Biochemist: What surface does this 63-residue minibinder cover on its target, a thymidine kinase from Planctomycetota?

Target: MNHARYNRIELICGPMFSGKTTALIQRLEAARVAGRKAMAFKPALDTRYSRDELVSHDGLKLVGKCVVDVQEILQAVDTADVVGIDEIQFFDGALVDVCVTAADRGIGVILAGVDLDHRGRPFEVVEQCEAAAGLVTRLVARCARCGDVARRTQRLVPGDARIVVGGSGAYEPRCDRCFAPPD

Starting binder: QAEDAIEELLETLDEEEREAFYEFFDFSKEIMNENGLISSEEDYERFMRAVIRQFQRYLRFNQ

Here is the predicted structure of the unmutated complex.
């Protein structure tokens, strides 16, 4: 196992509602202001807001491309100076190989994803990207119950249903004290 | 074969999950066709497997 970290790879991680998509969009816009060609991607399954835009919870938008197979990103990587990839927890581990390949070619990679599921377990792909990233930006939210620093994503819908109607309204940020994962 | 993998996945899903899967499958196929990314039988097999994997991660995210 190679323990190398790539300075061209940044991971922005934290719970839902911590501002990850806003931070990603801001970095890509800053690159464009600096004259660099930036491309943005999101998983095709993430249709909560738009099929062709990255949209933050507070309504900030950037044109982005829906992706099913992570190799679609690799096809585009040689035409960009920097790529941003949102919601990376929905991709498989091949994503990290794409990111490393891009970084080896001198392309900046900015990743955003939820680090822990609503039971507090890490997403493997996010852990893998964290191990490869030379910069990790950990964001926090404000606990919906008490206002303290929140690092957890609380599921609000009871039961064990794996299709959650209502989108982001079915979750809220919580601190460790207020976090109550379902059984 | 990816078609067998889809059938295997579907056997583990309830009715609401199957409906969500079919909607995602159709949407993903539309995206891939618009981008010209399915040009061979091998491409279509890879597409179907990618759909399965992303949908399984969505289920994991919500579970």

Structural biologist: Mostly loops. Binder helix 2 lies along the target's A44, L45 and V68, while helix 3 runs past the target's F90 toward F123 and the loop around I163. All structures and binding effects here come from computation, not measurement. Each mutant is compared with the parent sequence, the best design up to that point.

Biochemist: What does E34Q/N35D/F55L/L59Q do to the binder?

Structural biologist: It is expected to reduce affinity greatly. In helix 2, E34Q loses a salt bridge to target R51, and N35D gains one to target K65 but approaches the like-charged target E72. In helix 3, F55L leans on target I163 and L59Q stays against target R162. The charge changes may be costly, but none is isolated.

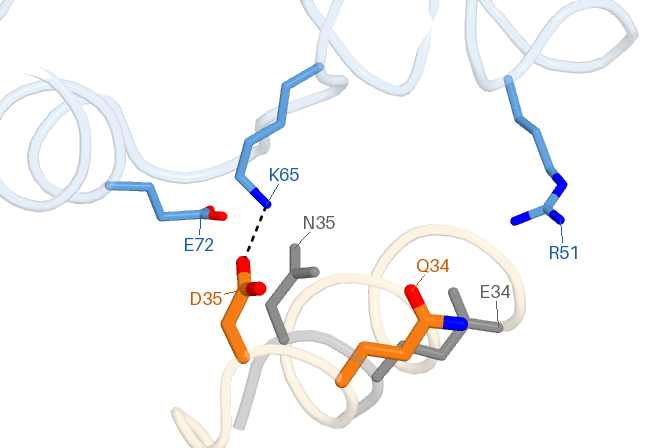
N35D and E34Q near target R51, K65 and E72, with old side chains gray, new ones orange and target residues blue. These views use one predicted model apiece and draw its polar contacts as dashes; only those that persist from model to model count as bonds in the text.

Biochemist: And L13Y/R46F/Q54R/Q63S?

Structural biologist: It comes out far behind in the prediction, with no reliable placement on the target. In the parent's helix 3, Q54 hydrogen-bonds to the backbone of target A44, L45, V67 and V68, and binder R46 pairs with target D69. A long arginine may not fit the glutamine's niche, and phenylalanine cannot form that salt bridge.

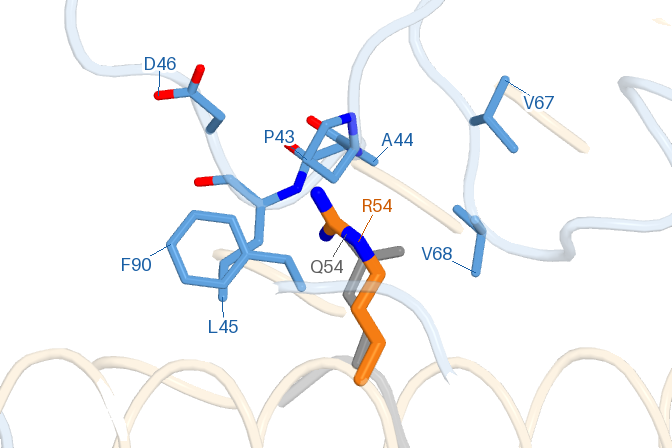
Q54R laid onto the parent's pose, among target A44, L45, V67 and V68.

Biochemist: How does F27Y/N35R/N62Y/Q63R fare?

Structural biologist: It is expected to enhance affinity, and becomes the parent sequence. N35R makes a salt bridge to target E72 and a hydrogen bond to the target's C66 backbone. At the end of helix 3, N62Y sets a ring against target F90, I163, V164, V165 and Y171, plausibly suiting this hydrophobic patch better than an amide. F27Y keeps its contacts, and Q63R adds a backbone hydrogen bond to target R155. The credit belongs to the group.

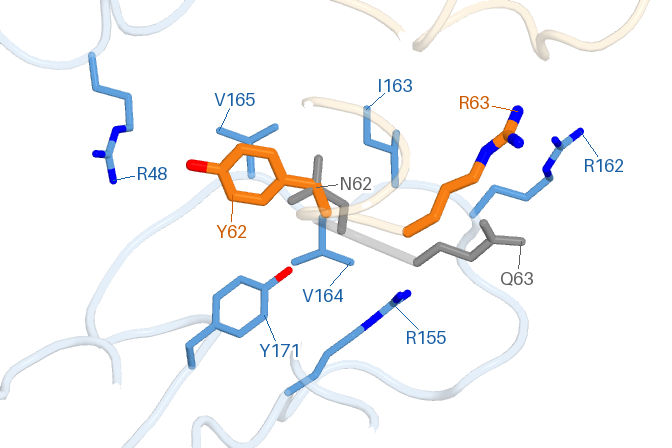
N62Y and Q63R beside target R155, R162, V164 and Y171.

Biochemist: What about F24Y/N33I, both in helix 2?

Structural biologist: That is expected to hurt badly, and the binder's position becomes uncertain. The parent's F24 rests on target A44 and L45, while its N33 has no consistent partner. Those contacts don't explain the loss.

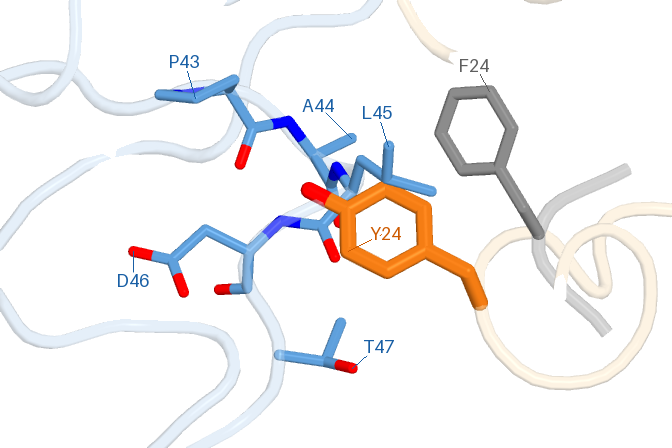
F24Y laid onto the parent's pose, near target A44, L45 and D46.

Biochemist: And F24Y/R60Q?

Structural biologist: This mutant comes out ahead in the prediction, and both mutations carry forward. Binder Y24 still covers target A44 and L45, which casts suspicion on N33I in the previous mutant. In helix 3, R60Q trades a salt bridge with target D117 for a hydrogen bond, keeps its contacts with target P122 and F123, and removes a positive charge near target R121. Less repulsion may contribute.

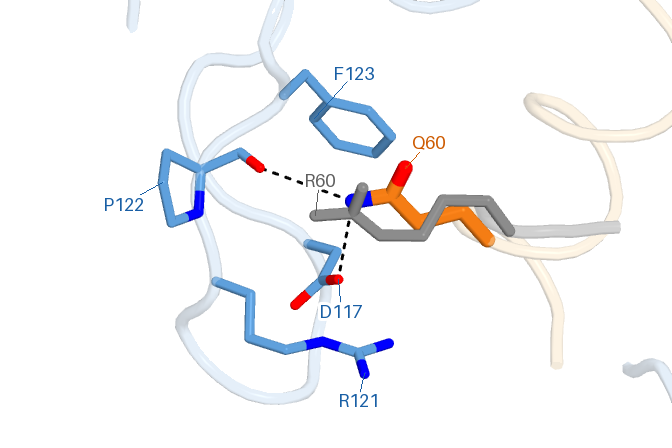
R60Q among target D117, R121, P122 and F123.

Biochemist: What happens with R53K/F61L in helix 3?

Structural biologist: It is expected to be a much weaker binder. Binder F61 nestles among target M16, Q89, F90, V114 and F123; leucine reaches only the phenylalanines, probably leaving the pocket underfilled. R53K also loses the salt bridge to target D92.

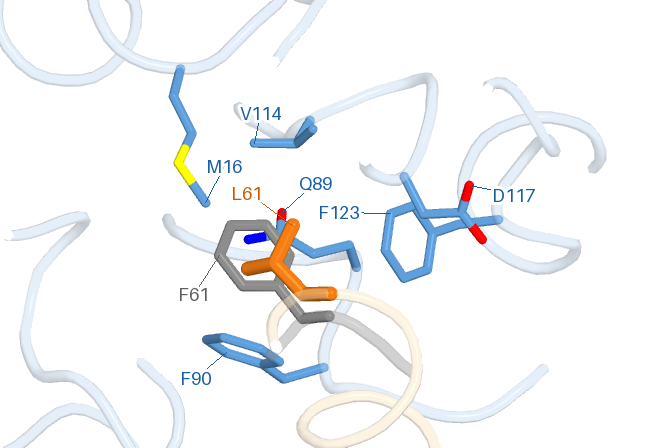
F61L with target M16, Q89, F90, V114 and F123.

Biochemist: In the same helix, A50I/R57N/Y58F?

Structural biologist: It is expected to help, and gives the new parent sequence. R57N keeps contact with target F90 and adds hydrogen bonds to the backbone of target Q89 and F91, where a short amide seems to fit well. A50I offers more hydrophobic surface to target V68, and Y58F stays against target L45 and V165. Their contributions can't be separated.

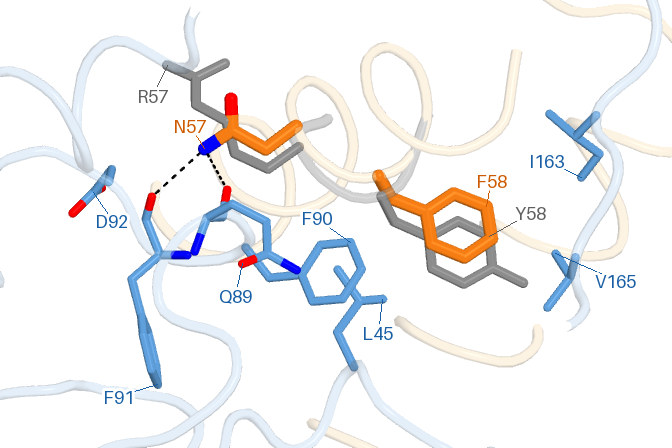
R57N and Y58F near target L45, Q89, F90, F91 and V165.

Biochemist: How about E17V/F61N/R63L?

Structural biologist: Affinity is expected to fall sharply. F61N gains backbone hydrogen bonds but, of its pocket contacts, retains only target F123; a small polar group is probably a poor substitute for the ring. At the binder's tip, R63L loses backbone hydrogen bonds to target H118 and R155. E17V, in helix 2, still touches target I163.

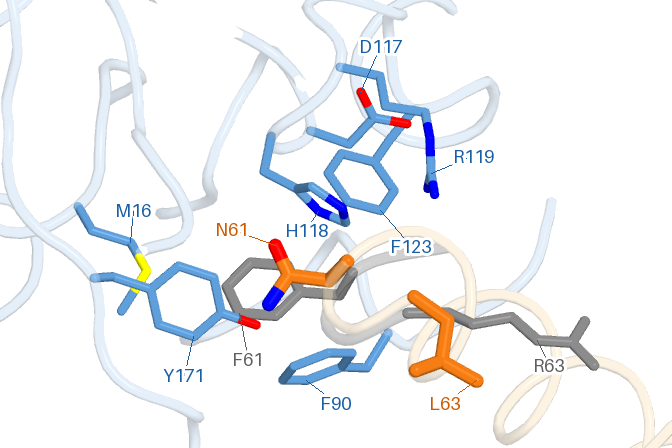
F61N and R63L near target F90, H118, R119 and F123.

Biochemist: And Y27V/F61H/Y62M?

Structural biologist: It falls far behind in the prediction, without a trustworthy bound arrangement. The parent's Y27 touches target A44, and its F61 and Y62 both meet target F90. Replacing these rings together probably removes too much hydrophobic packing.

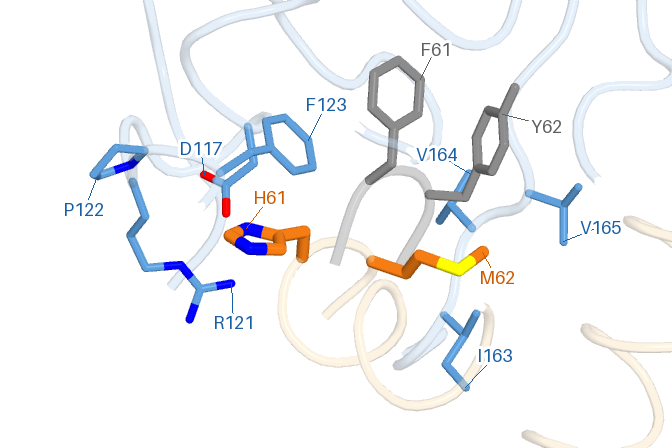
Y62M and F61H with target D117, F123, V164 and V165.

Biochemist: What does E16M/E17R/R63F do?

Structural biologist: It comes out about level in the prediction, so the parent sequence stays. Early in helix 2, E16M gains contact with target A161 and R162, and E17R leaves target I163 to bond with the target's G159 backbone. R63F keeps backbone hydrogen bonds to target H118 and R119, though binder Y62 loses target V164. Gains and losses may cancel.

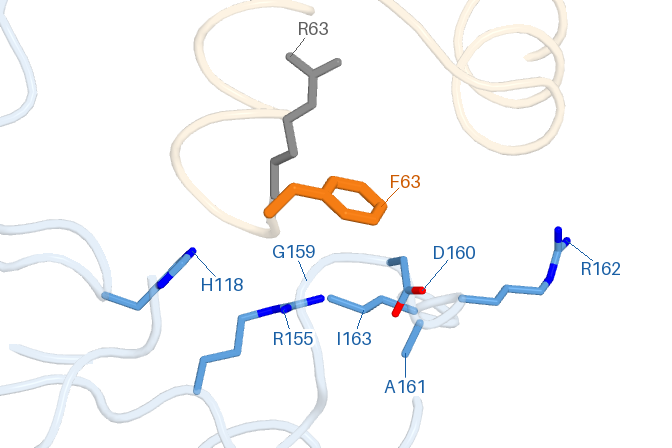
R63F beside target H118, R155, R162 and I163.

Biochemist: How does I31V/R35E/R53Y/N57Q compare?

Structural biologist: It is expected to be a weaker binder. R35E pairs with target K65 but gives up target E72 and C66. R53Y swaps the salt bridge to target D92 for packing, and N57Q loses the bonds to the target's backbone, perhaps because glutamine is too long. I31V, in helix 2, still meets target V68.

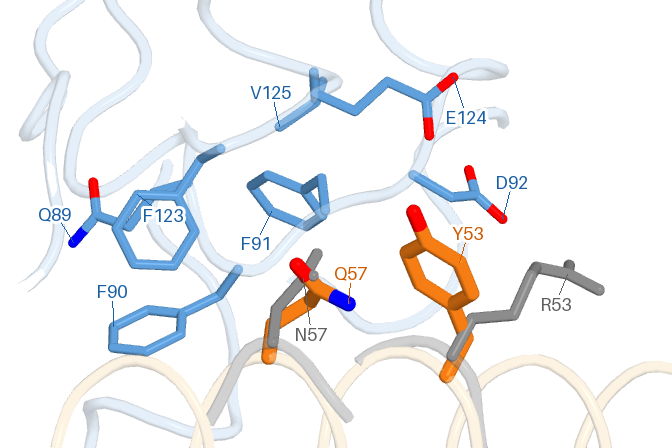
N57Q and R53Y near target Q89, F90, F91 and D92.

Biochemist: And R35P/Y62F?

Structural biologist: That is expected to reduce affinity. Y62F preserves most of the ring's contacts, whereas R35P loses its hold on target K65, C66 and E72. Proline can also distort a helix, making it the likelier cause, though it isn't isolated.

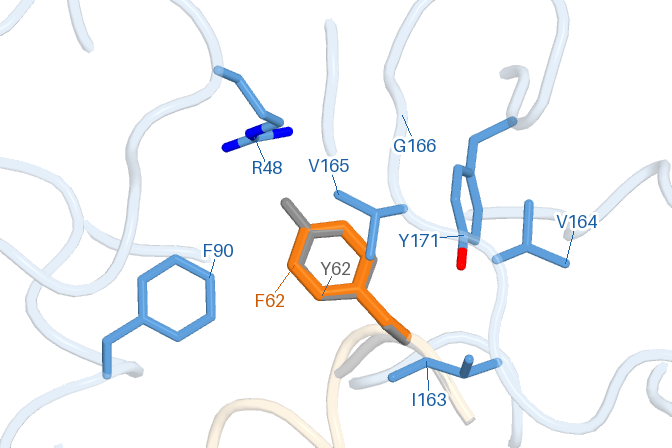
Y62F among target R48, F90, V164, V165 and Y171.

Biochemist: What about Y27T/I31N/F58I?

Structural biologist: It is expected to hurt greatly. Y27T and I31N let go of target A44 and V68 respectively, F58I exchanges target V165 for F90, and the binder shifts. Small polar side chains probably anchor helix 2 poorly on this nonpolar surface.

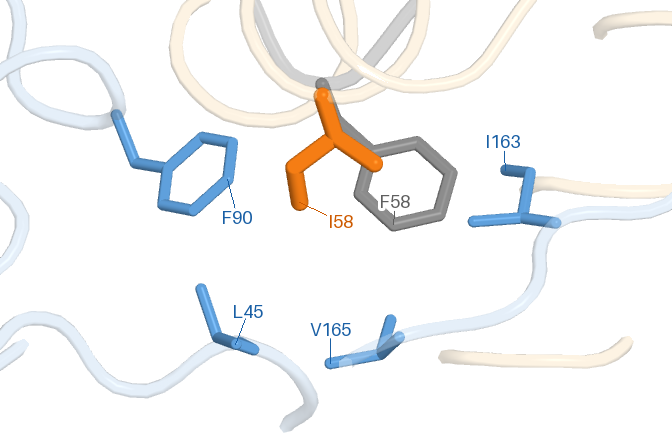
F58I with target L45, F90, I163 and V165.

Biochemist: How does E16D/E17R/R35D/I50V fare?

Structural biologist: It comes out far behind in the prediction. R35D replaces the salt bridge to target E72 with likely repulsion, and I50V keeps target V68 but loses target D69. E16D only grazes target R162, while E17R bonds to the target's A161 backbone. Since E17R also appears in the mutant that comes out level, the charge reversal at binder position 35 is a stronger suspect.

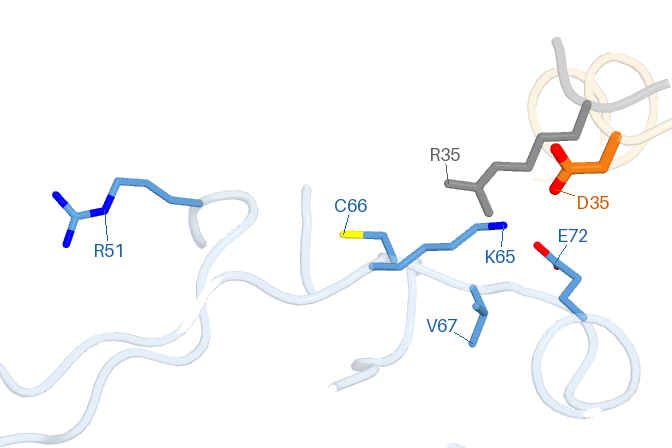
R35D near target R51, K65, C66 and E72.

Biochemist: And N57R/F61T?

Structural biologist: It is expected to reduce affinity. N57R forfeits the hydrogen bonds to target Q89 and F91, and F61T touches only target F90. Either loss could matter.

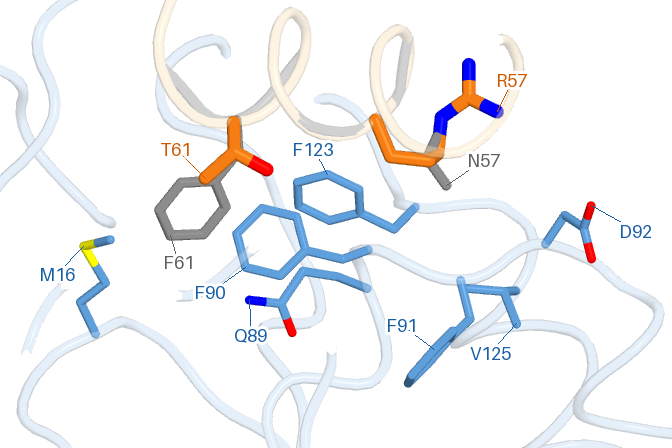
F61T and N57R among target M16, Q89, F90, F91 and F123.

Biochemist: Which design is best overall?

Structural biologist: The one carrying F24Y/F27Y/N35R/A50I/R57N/Y58F/R60Q/N62Y/Q63R, which is expected to be a much stronger binder than the start and has a confidently modelled interface.

Final binder: QAEDAIEELLETLDEEEREAFYEYFDYSKEIMNERGLISSEEDYERFMRIVIRQFQNFLQFYR

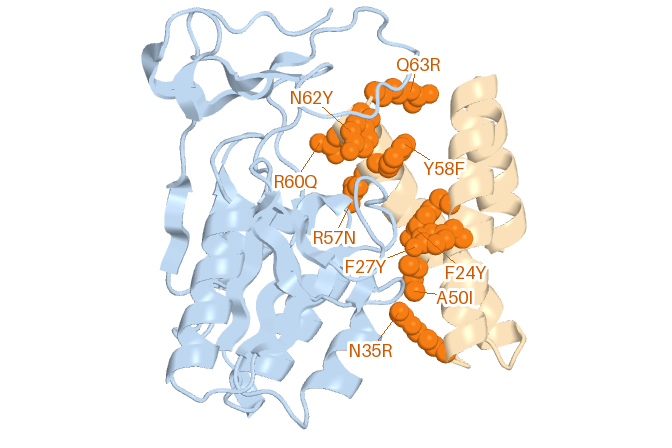
The final complex, with the target pale blue, the binder pale orange and side chains that differ from the start as orange spheres.

Biochemist: So what does this target want from a binder?

Structural biologist: The mutations come in groups, so preferences at single positions are inferences. The predictions favor aromatic anchors late in helix 3: binder F61 in the pocket lined by target M16, F90 and F123, binder Y62 against target V164, V165 and Y171, and binder F58 on target L45. They also favor rings at binder positions 24 and 27 over target A44, and isoleucines at binder positions 31 and 50 on target V68.

Around that core, they favor amides at binder Q54, N57 and Q60 that hydrogen-bond to the target's backbone, and arginines at binder positions 35 and 53 facing target E72 and D92. Binder positions 16, 17 and 63 look more tolerant, with 63 bonding through its backbone. They disfavor shrinking F61, placing an acid or proline at 35, lengthening the side chains at 54 or 57, and swapping the hydrophobic face of helix 2 for small polar residues.